The target is large ribosomal subunit protein uL24 from Myxococcota.

Target sequence: MAQRIKVGDEVIVISGVDKGKRGKVTRVLLDKNRVVVEGVNQVKRHLKATQAGPGGILEVEAPLSASNVMPVDPETGKPTRIKFQTKDGKKERIAKSGAALPTPQE

Starting nanobody, numbered sequentially along the chain: ELQLVESGGGLVQAGGSLTVSCAASGFIISRYNTHWSRQAPGKERELVATISTSGSTNYADTVKGRFTISRDNAKNTLYLQMNSLKPEDTAMYYCARVDADDGFTMYWGQGTQVTVSG

Backbone model:
Amino acid sequence: MAQRIKVGDEVIVISGVDKGKRGKVTRVLLDKNRVVVEGVNQVKRHLKATQAGPGGILEVEAPLSASNVMPVDPETGKPTRIKFQTKDGKKERIAKSGAALPTPQE
Amino acid sequence: ELQLVESGGGLVQAGGSLTVSCAASGFIISRYNTHWSRQAPGKERELVATISTSGSTNYADTVKGRFTISRDNAKNTLYLQMNSLKPEDTAMYYCARVDADDGFTMYWGQGTQVTVSG
Repeated sequence: MAQRIKVGDEVIVISGVDKGKRGKVTRVLLDKNRVVVEGVNQVKRHLKATQAGPGGILEVEAPLSASNVMPVDPETGKPTRIKFQTKDGKKERIAKSGAALPTPQE
Repeated sequence: ELQLVESGGGLVQAGGSLTVSCAASGFIISRYNTHWSRQAPGKERELVATISTSGSTNYADTVKGRFTISRDNAKNTLYLQMNSLKPEDTAMYYCARVDADDGFTMYWGQGTQVTVSG
């Protein structure tokens, strides 16, 4: 099944408390349809020290639903829906502008 | 295979400076929240400094203004610069990766010893 959001994509959050924020996708959790995005969905967790872990306050970017983000069109810089086209036996993700989204290596 | 290897620890006099490093392999360090923690003898492990994927940093009050966390993405390495060291900073220093997507699972290195005399 073709993957809409890939690691390295620039995305914008389209719903929720982080709506309007932009960032690079750092992880994709395919089994859960979730992504981790730089600077998005930051949560603080007060950790109590245990034998297994440290005490202190930890702030991390937590996963959010992939349905809550849109890729950014590389030509226009605006959020875009995509379509898939097959070229040379590979699917490409095509933005509304007609530009292909880059396929990041990582 | 995921690995974190700390280095650069040693003996230093009070008031001195030291940089410890954490080389990451098996993952791209800038894609994860990472931190330095320390554990002194007979004490619980404590967070010292954190750096998010966006580069945002946070520090324990006990080290604020003296320690700096950073990373070099080209070398896939996390750093902790420690200035104005005190005997109370003596501890085993660990770097870690945090996976917030599964209950904040942490992956740890073996640690590097920092000993501050004086």

Every structure and binding effect described here is a computational prediction, not a measurement.

The first design introduces Ile28Phe in CDR1. According to the prediction, it binds much like the starting nanobody, which remains the reference. Neither side chain makes steady contact with the target, so the ring appears to add no useful surface.

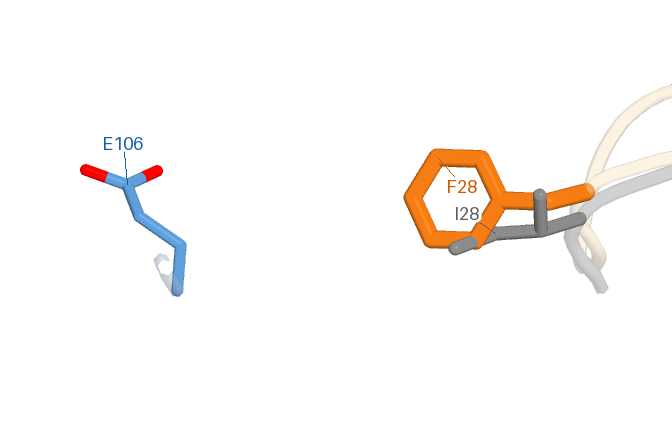
Ile28Phe is shown with the old side chain in gray, the new one in orange and target Glu106 in blue. In every panel, a dashed line is a polar contact in that particular model; some don't hold up in repeat predictions, and the text doesn't count them.

Should Arg31Tyr in CDR1 and Met106Phe in CDR3 be adopted together, the target is expected to be held far more tightly. Tyr31 keeps the arginine's packing against target Val7 and Thr26 and adds a backbone hydrogen bond to Thr26. Phe106 extends the methionine's contact with target Pro54 to Gly53 and Leu58, while binder Phe104 exchanges target Val60 for Leu47. The rings plausibly suit these uncharged surfaces, although their contributions cannot be separated. This design becomes the reference.

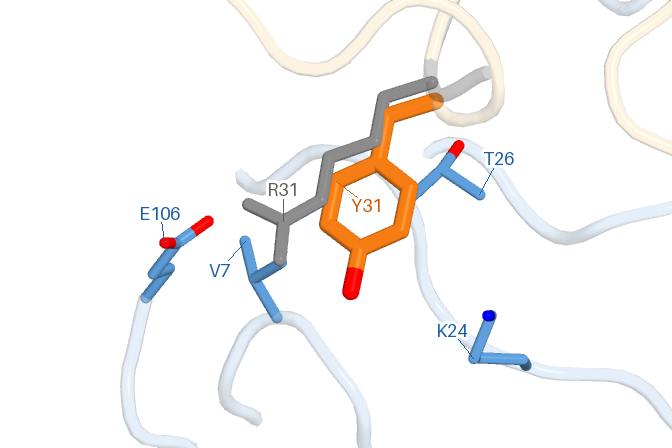
Arg31Tyr is shown with target Val7, Lys24, Thr26 and Glu106.

Carrying Ile28Arg, the nanobody is predicted to bind about as well as the reference. The arginine reaches target Glu106, where isoleucine has no steady partner, but this contact with the end of the chain brings no evident benefit. Ile28 stays.

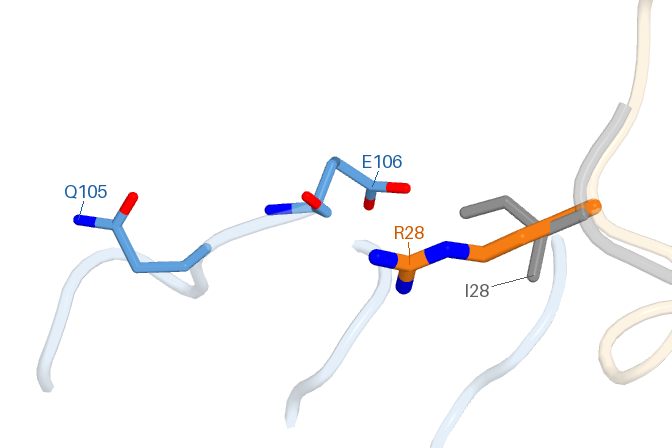
Ile28Arg is shown with target Gln105 and Glu106.

The Phe104Glu variant, altered in CDR3, is computed to bind far worse than the reference. Phe104 lies against target Arg45, Leu47 and Leu58, whereas the variant cannot be placed reliably on the target. Although glutamate might pair with the arginine, it presumably cannot replace a ring against two leucines. Phe104 is retained.

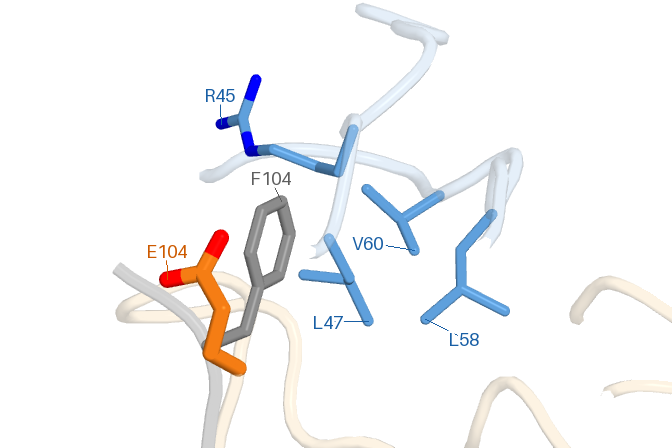
Phe104Glu is shown with target Arg45, Leu47, Leu58 and Val60.

With Ile28Lys and Tyr32Asp in CDR1, the target is expected to be held more weakly. Lys28 gains a hydrogen bond to the backbone of target Glu106, but Asp32 only grazes target Arg27, against which the tyrosine rests. Binder Asp101 also loses its salt bridge to that arginine. The contacts do not establish which mutation is responsible, and neither is kept.

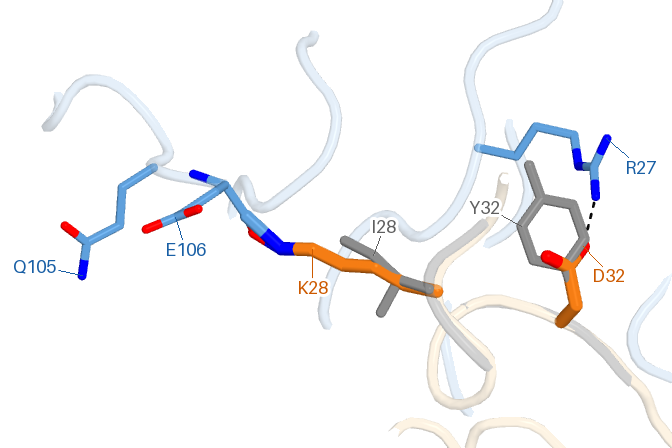
Ile28Lys and Tyr32Asp are shown with target Arg27, Gln105 and Glu106.

Bearing Ser56Asp in CDR2, the modelled binder is about as strong as the reference. A marginal contact with target Gln42 becomes a hydrogen bond, and binder Trp108 gains another to the backbone of target Ala52. These bonds may merely replace ones made to water. The reference is unchanged.

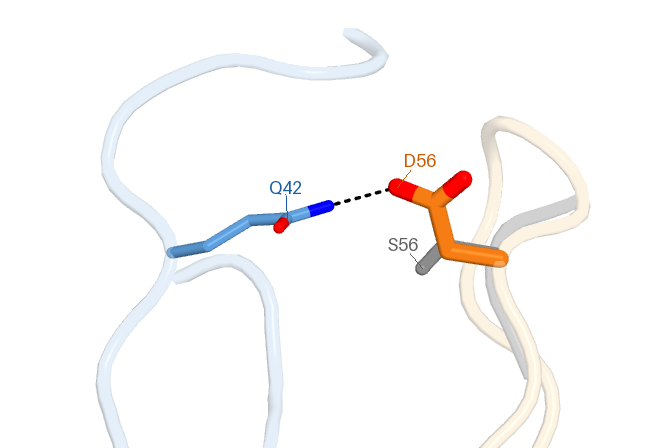
Ser56Asp is shown with target Gln42.

According to the prediction, the Phe104Tyr variant binds essentially no differently from the reference. Both rings contact target Arg45, Leu47 and Leu58, suggesting that the aromatic surface matters and the hydroxyl is simply tolerated. Phenylalanine remains.

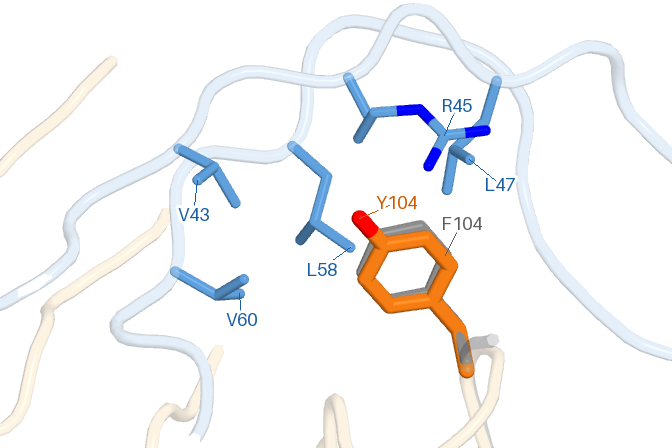
Phe104Tyr is shown with target Val43, Arg45, Leu47, Leu58 and Val60.

Should Ser52Leu be adopted in CDR2, a tighter hold on the target is predicted. Serine scarcely reaches target Gln42 and Glu61, while leucine packs against both and against Val60. The larger side chain probably fills space beside the valine and the aliphatic stems of its polar neighbours. Leu52 enters the reference.

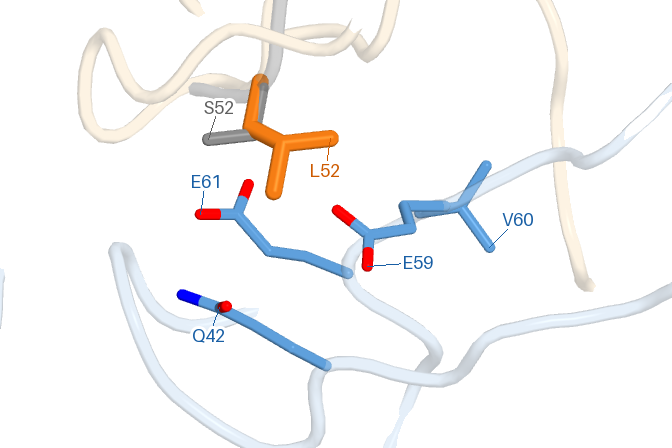
Ser52Leu is shown with target Gln42, Glu59, Val60 and Glu61.

Carrying Tyr31His and Tyr32Ser, the nanobody is predicted to be a weaker binder than the reference. His31 keeps target Thr26 but loses Val7, and Ser32 gives up the packing on target Arg27. Reduced coverage by CDR1 is a likely cause, though the cost cannot be assigned to either mutation. Both tyrosines stay.

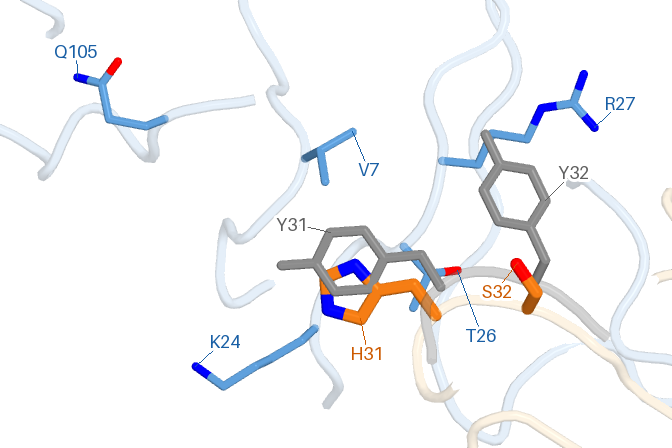
Tyr31His and Tyr32Ser are shown with target Val7, Lys24, Thr26 and Arg27.

The Asn33Thr variant, altered in CDR1, is computed to bind much like the reference. Threonine preserves contact with target Val60 and forms a hydrogen bond to Glu61 in place of the asparagine's bond to that residue's backbone. Binder Asp101 switches its salt bridge from target Arg27 to Lys32. The exchanges apparently balance, and Asn33 is kept.

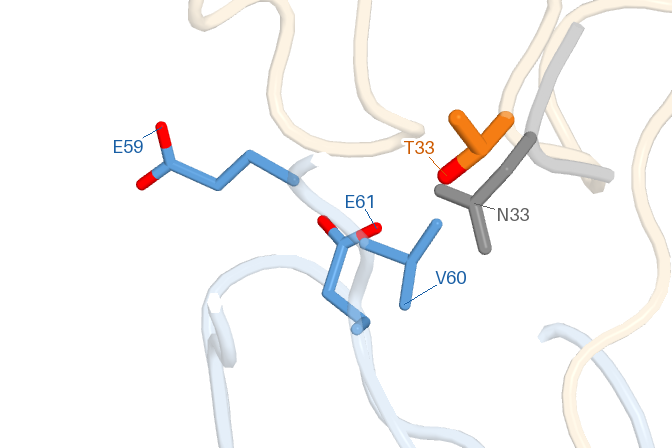
Asn33Thr is shown with target Glu59, Val60 and Glu61.

If Ser54Thr is introduced in CDR2, the target is expected to be held more weakly. Serine bonds to target Glu61 through both backbone and side chain, whereas threonine loses these hydrogen bonds and rests against target Glu38. Its branch next to the backbone may disturb the geometry they require. The mutation is dropped.

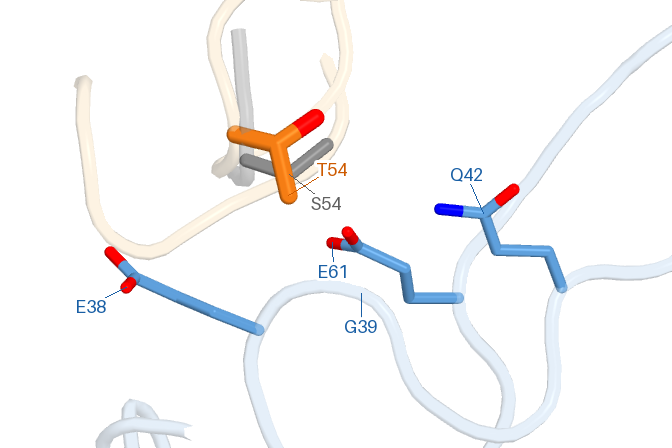
Ser54Thr is shown with target Glu38, Gly39, Gln42 and Glu61.

With Thr53Ile at the adjacent position, the modelled binder is stronger than the reference. Isoleucine gives up the hydroxyl's bond to target Glu61 and a contact with Thr26, but keeps the backbone bond and packing at Glu61 and adds packing on Glu38. Binder Tyr31 and Leu52 also gain target Lys24 and Glu59, respectively. Improved packing seems to outweigh the lost bond, and Ile53 is carried forward.

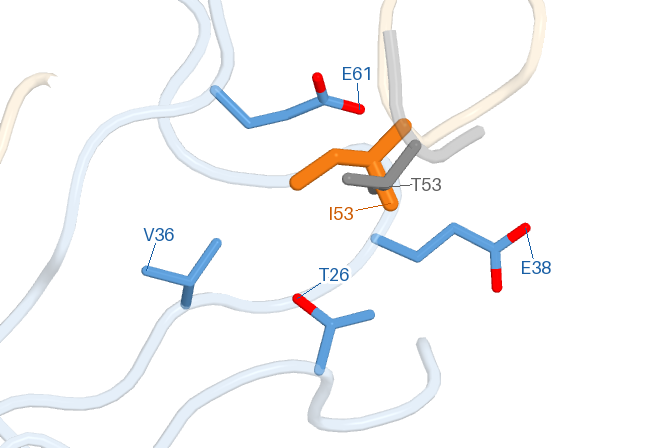
Thr53Ile is shown with target Thr26, Val36, Glu38 and Glu61.

By prediction, the Tyr32Glu variant binds about as well as the reference. Packing on target Arg27 gives way to a salt bridge, while binder Asp101 moves its own bridge from Arg27 to target Lys32. The new charge pair may largely substitute for the old one, and Tyr32 remains.

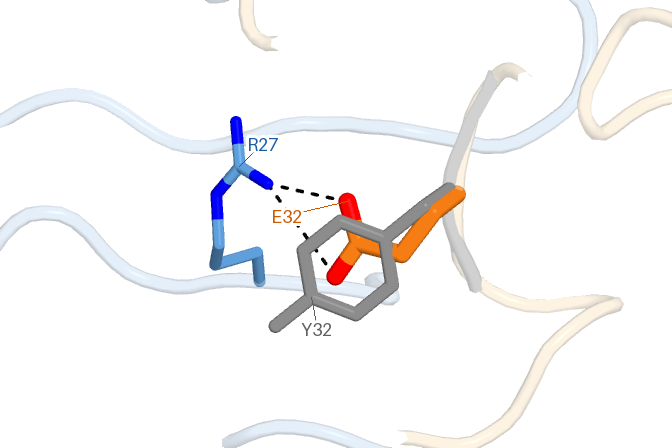
Tyr32Glu is shown with target Arg27.

Should Ile53Ser and Ser56Arg be combined, a weaker hold on the target is predicted. Ser53 adds a hydrogen bond to target Glu61 but loses the packing on Glu38 and Glu61. Arg56, replacing a serine without steady contacts, forms a hydrogen bond to target Gln42 and a salt bridge to Glu59, yet approaches the positive charge of target Lys44. Lost packing, repulsion or both could be responsible, and the reference stands.

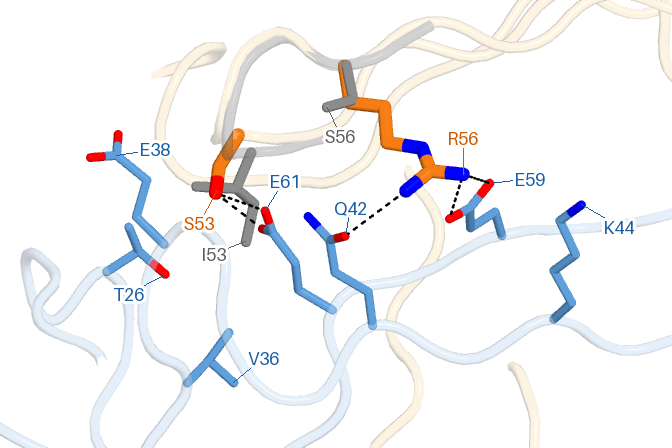
Ile53Ser and Ser56Arg are shown with target Glu38, Gln42, Lys44, Glu59 and Glu61.

Carrying Ser54His, the nanobody is expected to bind about as strongly as the reference. Histidine preserves the hydrogen bonding to target Glu61 and adds packing on Glu38, Gly39 and Glu61. Comparison with threonine suggests that this bonding matters more than small size. Ser54 is retained.

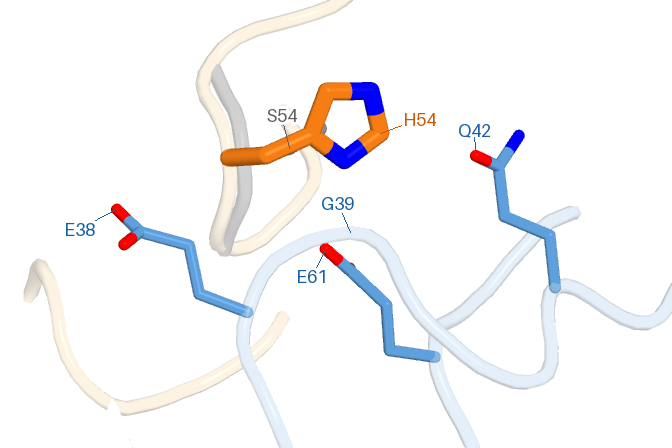
Ser54His is shown with target Glu38, Gly39, Gln42 and Glu61.

The design combining Ser54Arg and Phe106Val is predicted to bind far worse than the reference. No dependable arrangement of the complex emerges, so its contacts are unknown. Arginine may disrupt the serine's bonds to target Glu61, and valine may be too short to replace the ring across target Gly53, Pro54 and Leu58. Neither mutation is kept.

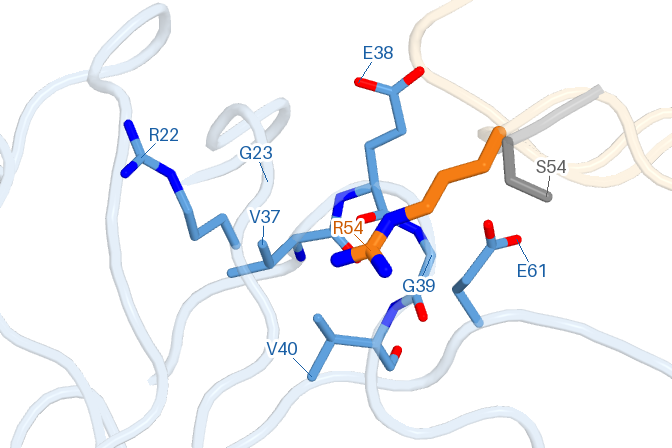
Ser54Arg is laid onto the reference pose, with target residues including Glu38, Gly39 and Glu61.

With Tyr32Thr, the target is expected to be held about equally tightly. Threonine loses the packing on target Arg27, and the bond from binder Ser54's side chain to target Glu61 and the contact of binder Phe106 with target Leu58 also lapse. The contacts do not explain this tolerance, but the ring at position 32 appears dispensable. The reference is unchanged.

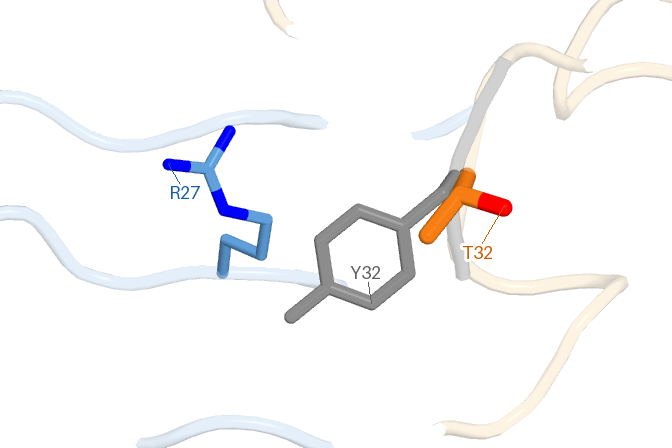
Tyr32Thr is shown with target Arg27.

The best design overall carries Arg31Tyr, Ser52Leu, Thr53Ile and Met106Phe, and is predicted to bind far better than the starting nanobody, with a confidently modelled interface.

Final sequence: ELQLVESGGGLVQAGGSLTVSCAASGFIISYYNTHWSRQAPGKERELVATILISGSTNYADTVKGRFTISRDNAKNTLYLQMNSLKPEDTAMYYCARVDADDGFTFYWGQGTQVTVSG

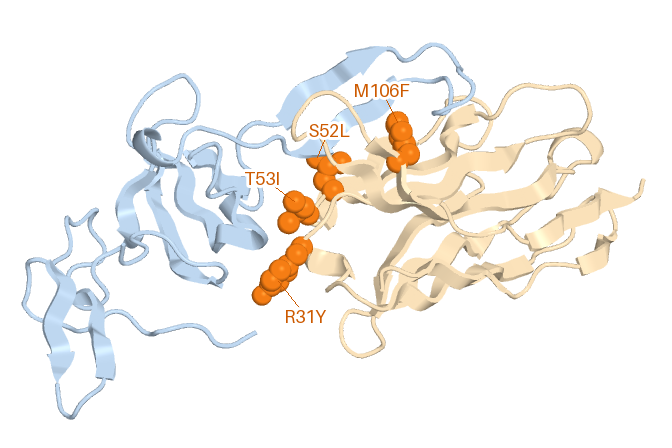
The final complex is shown with the target in pale blue, the binder in pale orange and the side chains that differ from the start as orange spheres.

The predictions favor a binder that covers the target from Gly53 to Glu61 with nonpolar side chains while preserving hydrogen bonds to Glu61. Binder position 104 suits phenylalanine or tyrosine, set against target Arg45, Leu47 and Leu58. Rings at binder positions 31 and 106 are favored as a pair, the first against target Val7 and Thr26 and the second over Pro54. The binder's framework residues Arg45, Leu47 and Trp108 also contact that proline, although no mutation tests them.

In CDR2, the predictions favor leucine at 52 and isoleucine at 53, followed at 54 by a residue such as serine or histidine that keeps the bonds to target Glu61. Binder positions 28, 32, 33 and 56 tolerate the single mutations tried, but new polar contacts there bring no clear predicted gain. The changes to avoid are glutamate at 104, threonine at 54 and, on the less direct evidence of paired mutations, Ile28Lys together with Tyr32Asp or smaller side chains at 31, 53 and 106.